Interviewer: The target is head completion nuclease: MKWCDVTPSVTEWGSEEIIIPYISPVDGRRHRYFPDFYVKVKGKKYLVEVKPFKQTLEPKTQKRHTKRYINEVVTYAVNQAKWKAATEFCKDNSWEFMLITEKELKI

The starting antibody Fv, numbered sequentially along each chain, is: VH: EVQLVQSGAEVKKPGSSVKVSCKASGGTFSKLIFSWVRQAPGQGLEWMGVINLIRGYTNYAQKFQGRVTITADESTSTAYMELSSLRSEDTAVYYCAREPYRSSLLDSWGQGTLVTVSS VL: NFMLTQPHSVSESPGKTVTISCTRSSGSIGKFSVQWYQQRPGSAPTTVIYEDDRRPSGVPDRFSGSIDSSSNSASLTISGLKTEDEADYYCQSGGYIKLTTVFGGGTKLTVL

Predicted starting complex, target first:
Amino acid sequence: MKWCDVTPSVTEWGSEEIIIPYISPVDGRRHRYFPDFYVKVKGKKYLVEVKPFKQTLEPKTQKRHTKRYINEVVTYAVNQAKWKAATEFCKDNSWEFMLITEKELKI
Amino acid sequence: EVQLVQSGAEVKKPGSSVKVSCKASGGTFSKLIFSWVRQAPGQGLEWMGVINLIRGYTNYAQKFQGRVTITADESTSTAYMELSSLRSEDTAVYYCAREPYRSSLLDSWGQGTLVTVSS
Amino acid sequence: NFMLTQPHSVSESPGKTVTISCTRSSGSIGKFSVQWYQQRPGSAPTTVIYEDDRRPSGVPDRFSGSIDSSSNSASLTISGLKTEDEADYYCQSGGYIKLTTVFGGGTKLTVL
Repeated sequence: MKWCDVTPSVTEWGSEEIIIPYISPVDGRRHRYFPDFYVKVKGKKYLVEVKPFKQTLEPKTQKRHTKRYINEVVTYAVNQAKWKAATEFCKDNSWEFMLITEKELKI
Repeated sequence: EVQLVQSGAEVKKPGSSVKVSCKASGGTFSKLIFSWVRQAPGQGLEWMGVINLIRGYTNYAQKFQGRVTITADESTSTAYMELSSLRSEDTAVYYCAREPYRSSLLDSWGQGTLVTVSS
Repeated sequence: NFMLTQPHSVSESPGKTVTISCTRSSGSIGKFSVQWYQQRPGSAPTTVIYEDDRRPSGVPDRFSGSIDSSSNSASLTISGLKTEDEADYYCQSGGYIKLTTVFGGGTKLTVL
């Protein structure tokens, strides 16, 4: 990860993969979420997810419910469930959950 | 729909290593997750570790850390488990098992490979 | 790191009901799916319950699974016990780190 490699305050990143269980809004069953990576910055641990900014926004309501629109609504709902569960895990462990988009990376 | 076929039984001497193979058919090999589980005679199931081909990592049970290596060869659709510095208590049936990405269920099991460690 | 503790053995008469417990030593049992496997001598394990309470196709509905958050345990219940149910039974669950998986110690079910 280029940002982690060149940022002096990052003291550790990468190799631990955390598995976050969440309840999927699609089927009401427990699924597994794999956050992109973790970083340690100035003594604090973060779980990090990288997503395009558009995917962090609720889809705008459309008059015609195309297959594409329905898929976008479902993806958003699933992502919200994942990120809520990750936030709860982070609270329980004194970590922080970070959602990083192209806007934060300035690339 | 994923089927797992393991290599045959082996007899090994203490201090040596064993490498058990697990050939997968069905599914897309690079999207498979394999666990290795052993069972000593008359004893329970013991998880040894996992290789996650989707994310590209391995993880080993603490008991086997430093002695076990789990690998995969995509060109032959085969996962491997190598256990080094063998002792008599490593005599067991070794299973490979597959789990789907979304679930921790081991839904496909190999037939098992008996490894006997004797002097 | 956590353990799953099962009774070493249970026995019961045909037609009766048996319950096998699986207690998690740390972390919440309710956060991670619990699987139950049946194993007969000389064979690989087969699934009787997955995702806490679901049965694979072909498993009779007299097999059921449940979770008790207050005791931090899962249970496999077999009603209408048959002699063919005599086997070893294992629970299995996971944790947060890198697909870590743990099996219970196993329970030998004897049908008298």

Designer: All structures and binding outcomes here are computed predictions, not measurements.

Interviewer: Evaluate VH R55M with VL Y96F: better binder, worse binder, or equivalent?

Designer: A far worse binder, by prediction. VL Y96 pairs backbones with target I19 and rests against target I20, P21 and F89, while VH R55 has no steady contact in the starting model. The variant cannot be placed reliably, and neither substitution can be blamed alone.

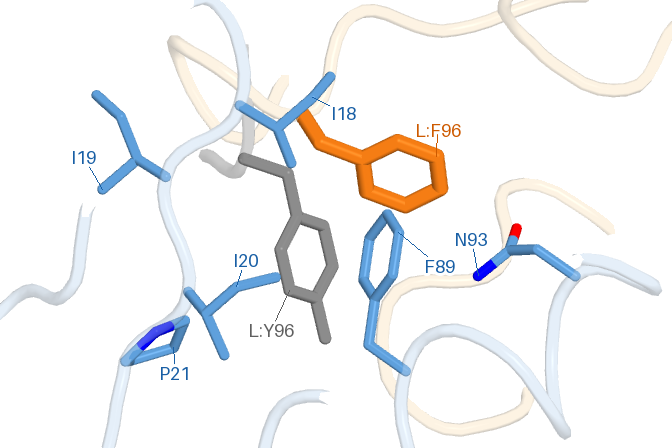
VL Y96F near target I19, P21 and F89, with the old side chain gray, the new orange and target residues blue. These views use one predicted model apiece and draw its polar contacts as dashes; some don't hold up in repeat predictions, and the text doesn't count them.

Interviewer: Is VL K31W harmful or helpful to the complex?

Designer: Predicted harmful. VL K31 hydrogen-bonds through its backbone to target R30. Tryptophan could offer the same bond, so bulk or lost charge may be responsible, but the new pose is too uncertain to tell.

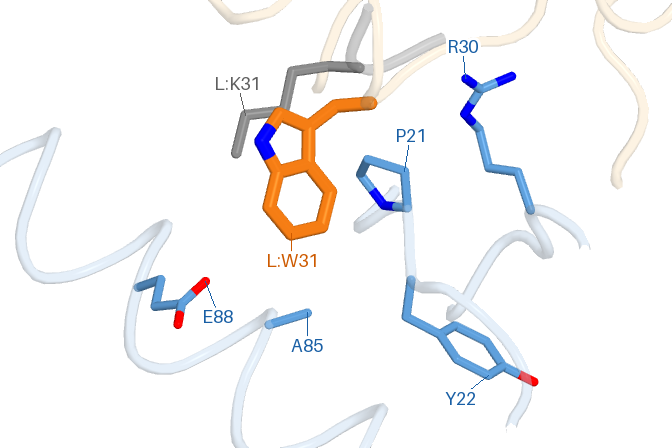
VL K31W near target Y22, R30 and E88.

Interviewer: Should VL S33E be considered a downgrade?

Designer: No, essentially a lateral move in the predictions, so the start remains the running best. Serine and glutamate both only graze target R30; no salt bridge forms despite the opposite charges.

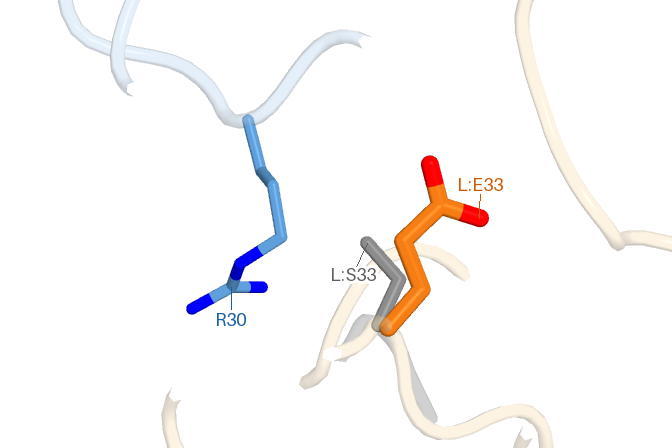
VL S33E beside target R30.

Interviewer: Would the VH N52F variant outcompete the running best?

Designer: Yes, it is predicted to, and it becomes the running best. In CDR-H2, asparagine scarcely reaches target F34, whereas phenylalanine lies against target F34 and E17, probably burying more surface. Elsewhere, VH R102 gains a salt bridge to target D27, and VL K98 stops packing against target E17.

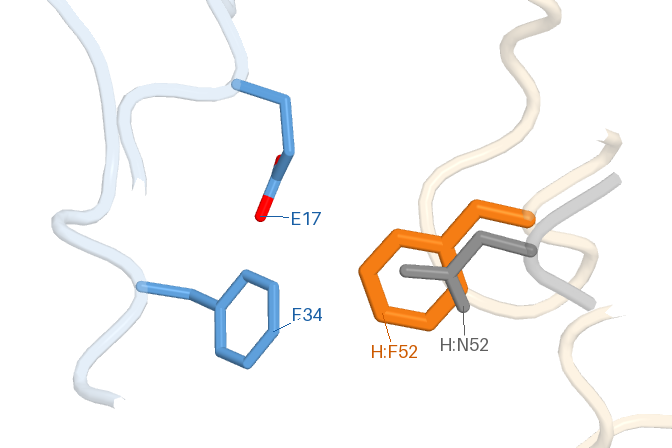
VH N52F beside target E17 and F34.

Interviewer: Evaluate VL F32M with VL L99D: better, worse, or equivalent?

Designer: Far worse, as modelled. VL F32 covers target P21, and VL L99 meets target I19 and F34. No dependable pose emerges. A charge against that nonpolar pair is plausibly costly, though methionine may contribute too.

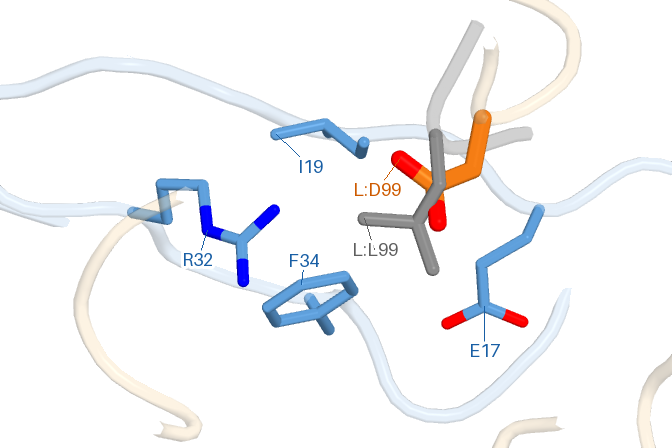
VL L99D near target I19, R32 and F34.

Interviewer: Is VH E99G harmful or helpful?

Designer: Predicted to be very harmful. This CDR-H3 glutamate lies against target R32 and forms a salt bridge with it. Glycine has no side chain to do either, which may explain why the variant finds no reliable pose.

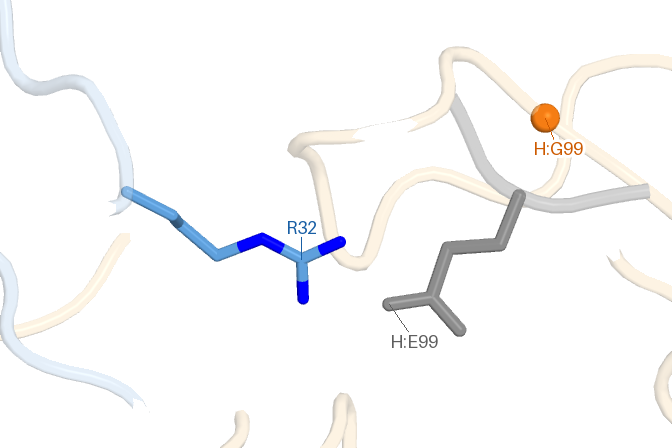
VH E99G beside target R32, with the variant laid onto the earlier design's pose.

Interviewer: Is VL I97Y a downgrade from the running best?

Designer: No, a predicted upgrade, and it carries forward. Isoleucine in CDR-L3 only brushes target E17 and I18. Tyrosine settles against target I18 and the helix residue F89, suggesting that its ring reaches nonpolar surface isoleucine cannot.

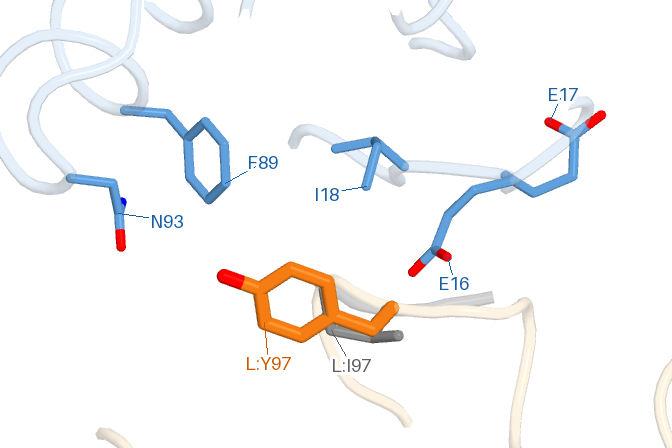
VL I97Y near target I18 and F89.

Interviewer: Would VL Y97T outcompete that design?

Designer: No, it is expected to lose. Packing with target I18 and F89 gives way to glancing contact with target E17, I18 and I19. Like isoleucine, threonine seems too short.

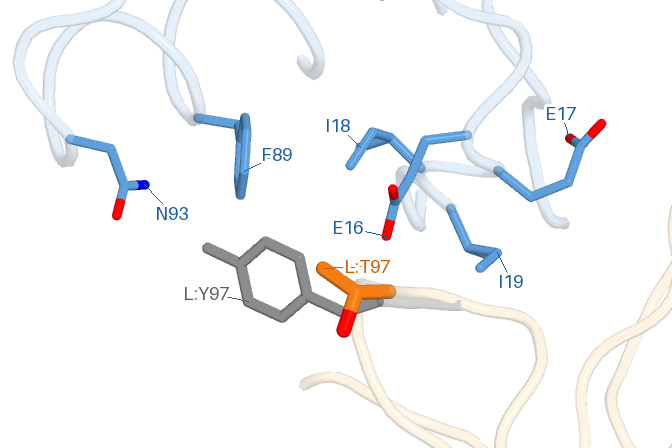
VL Y97T near target I18, I19 and F89.

Interviewer: How does VH R102Y with VH S103E rate: better, worse, or equivalent?

Designer: Worse, by prediction. Both positions keep their backbone bonds to target R32, and tyrosine still meets target H31, but the salt bridge to target D27 disappears. That loss may outweigh relief from the like charge of target R29, though the substitutions are not separated.

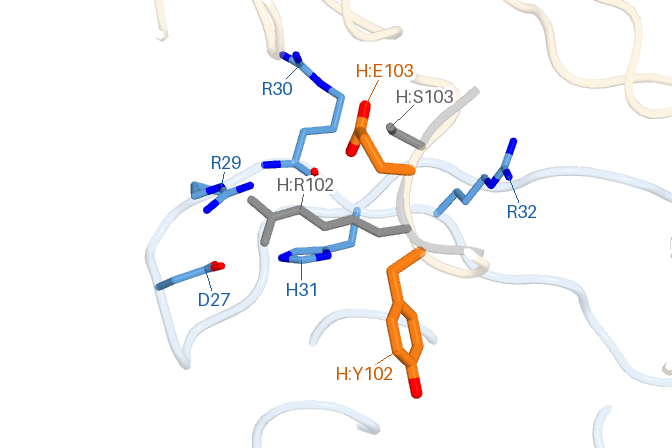
VH R102Y and S103E near target D27, H31 and R32.

Interviewer: Does VL L99E harm or help the complex?

Designer: It is predicted to harm it. Leucine's contacts with target I19 and F34 vanish, and glutamate finds no stable partner. VH R55 also loses packing with target E17 and F34, and VL K98 its backbone bond to target E17. This patch apparently suits a nonpolar side chain.

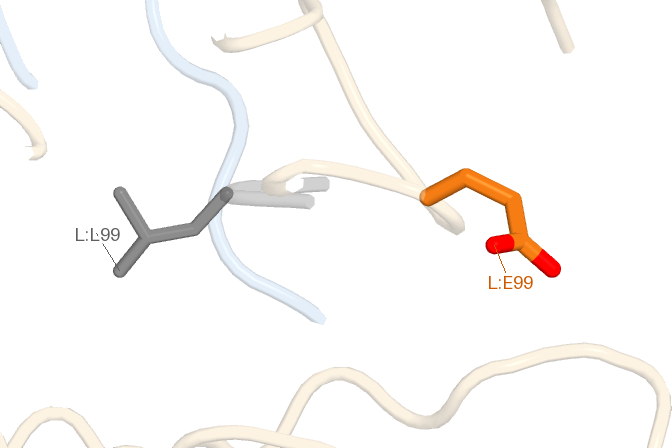
VL L99E, with the old binder laid onto the new pose and no target residue close enough to draw.

Interviewer: Should VL R54Q count as a downgrade?

Designer: No, the prediction is a lateral move, and arginine stays. Both residues lean against target R29. Glutamine removes a close pairing of positive charges without evident benefit.

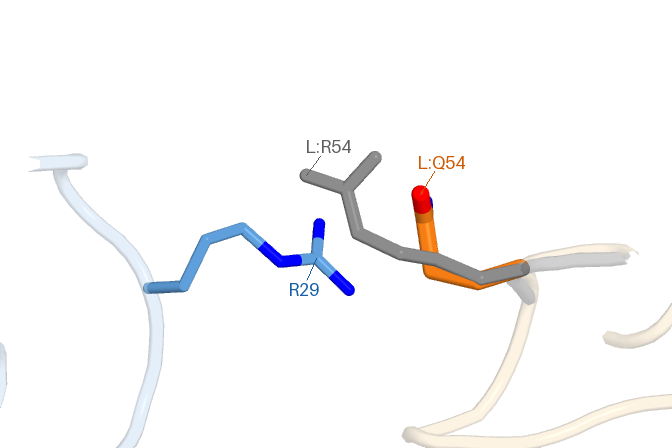
VL R54Q beside target R29.

Interviewer: Would VH R55N with VL L99I outcompete the running best?

Designer: No, it is predicted to lose badly. In the running best, VH R55 forms a salt bridge with target E17 and hydrogen-bonds to the backbone of target F34 and P35. Asparagine merely skims target E16, while isoleucine loses leucine's hold on target I19 and F34. Either loss could matter.

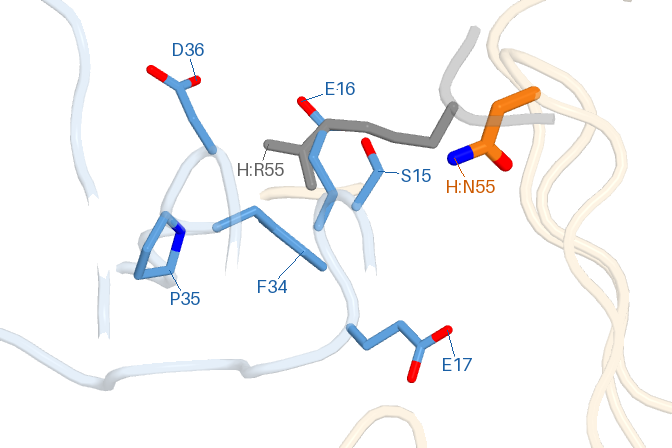
VH R55N near target E16, E17, F34 and P35.

Interviewer: Evaluate VL F32I: better, worse, or equivalent?

Designer: A worse binder, as computed. Isoleucine still contacts target P21, but CDR-L3 contacts shift: the backbone bond to target I19 passes from VL Y96 to VL Y97, and these tyrosines lose target F89 and I18, respectively. The phenylalanine ring may help position that loop.

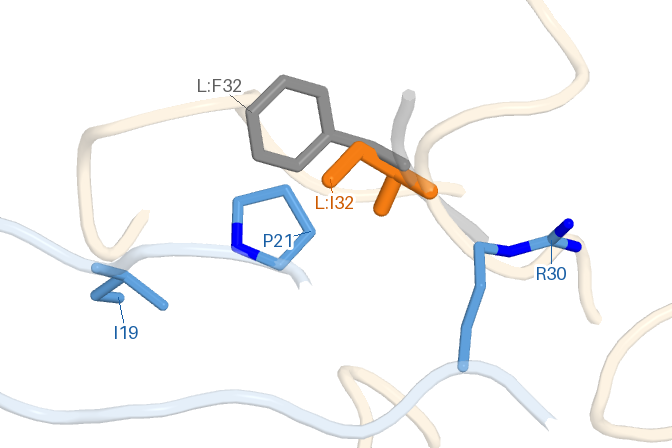
VL F32I near target I19, P21 and R30.

Interviewer: Is VH R102Y with VH S104Q harmful or helpful?

Designer: Harmful, in the prediction. Tyrosine keeps the backbone bond to target R32 but loses the target D27 salt bridge and H31 packing. Glutamine, like serine, hardly reaches target R32. Both variants with VH R102Y fall behind, which implicates the lost arginine without isolating it.

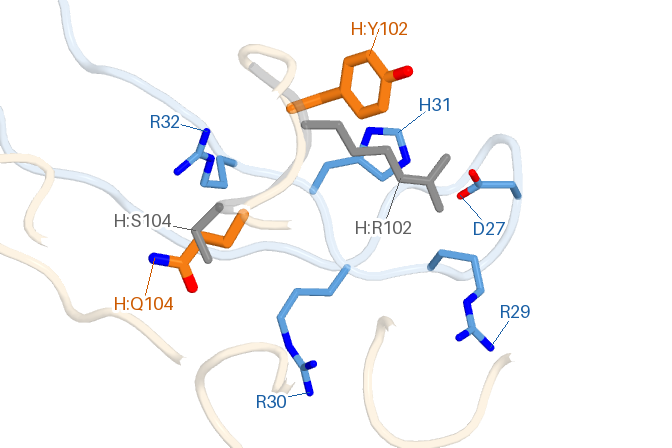
VH R102Y and S104Q near target D27, H31 and R32.

Interviewer: Is VH S103W with VL L99M a downgrade?

Designer: Yes, a predicted downgrade. Tryptophan retains the backbone bond to target R32, and methionine keeps target I19 and F34 while adding E17. The contacts do not explain this result.

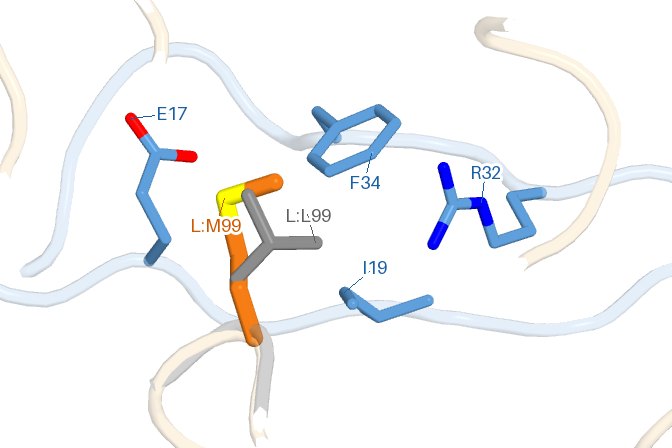
VL L99M near target E17, I19 and F34.

Interviewer: Would VH S104Y outcompete the running best?

Designer: No, it is expected to lose. Serine only brushes target R32, whereas tyrosine presses against target I19 and R32. The added contact brings no advantage, perhaps because the ring crowds the interface.

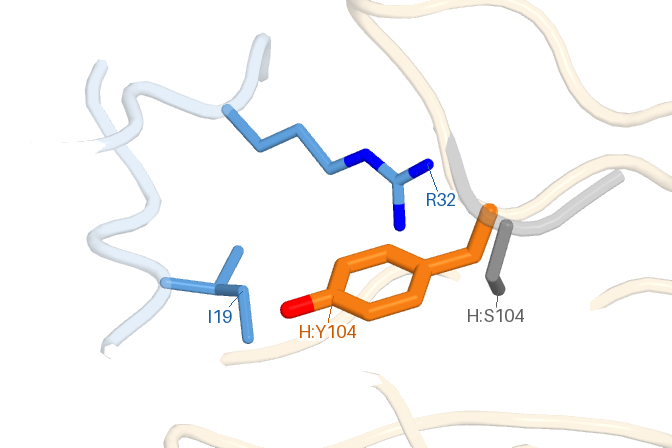
VH S104Y beside target I19 and R32.

Interviewer: Evaluate VH Y101E with VL S33N: better, worse, or equivalent?

Designer: A better binder, by prediction, and both substitutions are kept. Where serine grazes target R30, asparagine packs against it and hydrogen-bonds to its backbone and side chain. VH E101 keeps the backbone bond to target R32 and adds contact with target F34, while VH R102 gains a hydrogen bond to target H31. Neither substitution can take sole credit.

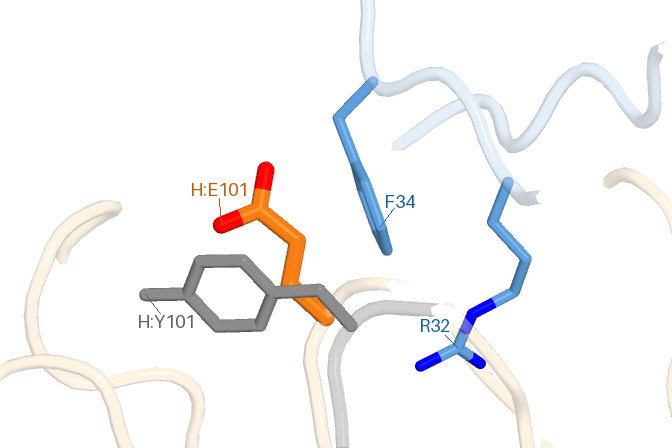
VH Y101E beside target R32 and F34.

Interviewer: Which design is best overall?

Designer: The one carrying VH N52F and Y101E with VL S33N and I97Y. It has a confidently modelled interface and is predicted to bind far better than the start: VH: EVQLVQSGAEVKKPGSSVKVSCKASGGTFSKLIFSWVRQAPGQGLEWMGVIFLIRGYTNYAQKFQGRVTITADESTSTAYMELSSLRSEDTAVYYCAREPERSSLLDSWGQGTLVTVSS VL: NFMLTQPHSVSESPGKTVTISCTRSSGSIGKFNVQWYQQRPGSAPTTVIYEDDRRPSGVPDRFSGSIDSSSNSASLTISGLKTEDEADYYCQSGGYYKLTTVFGGGTKLTVL

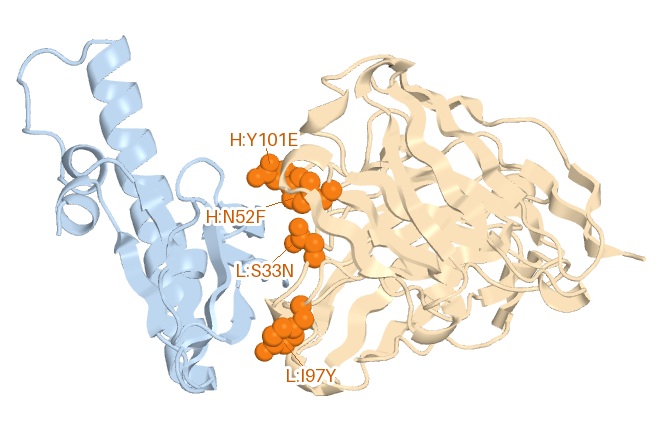
The whole final complex, with the target pale blue, the binder pale orange and side chains that differ from the start as orange spheres.

Interviewer: What does this target want from a binder?

Designer: The predictions favor complementary charges and hydrogen bonds along the target's arginine-rich strand. VH E99 and the CDR-H3 backbone hold target R32, VL E51 and D53 pair with target R29, and VL D52 and N33 engage target R30. The target's acidic loop residues E17 and D27 take arginines at VH 55 and 102.

For the nonpolar surface, they favor aromatic rings: VH F52 on target F34, VL F32 and Y96 on target P21, and VL Y97 on target I18, F89 and W95. Leucine at VL 99 fits against target I19 and F34.

They disfavor removing the salt bridges, placing an acid at VL 99, trading the rings at VL 32 or 97 for smaller branched side chains, and adding large rings at VL 31 or VH 104.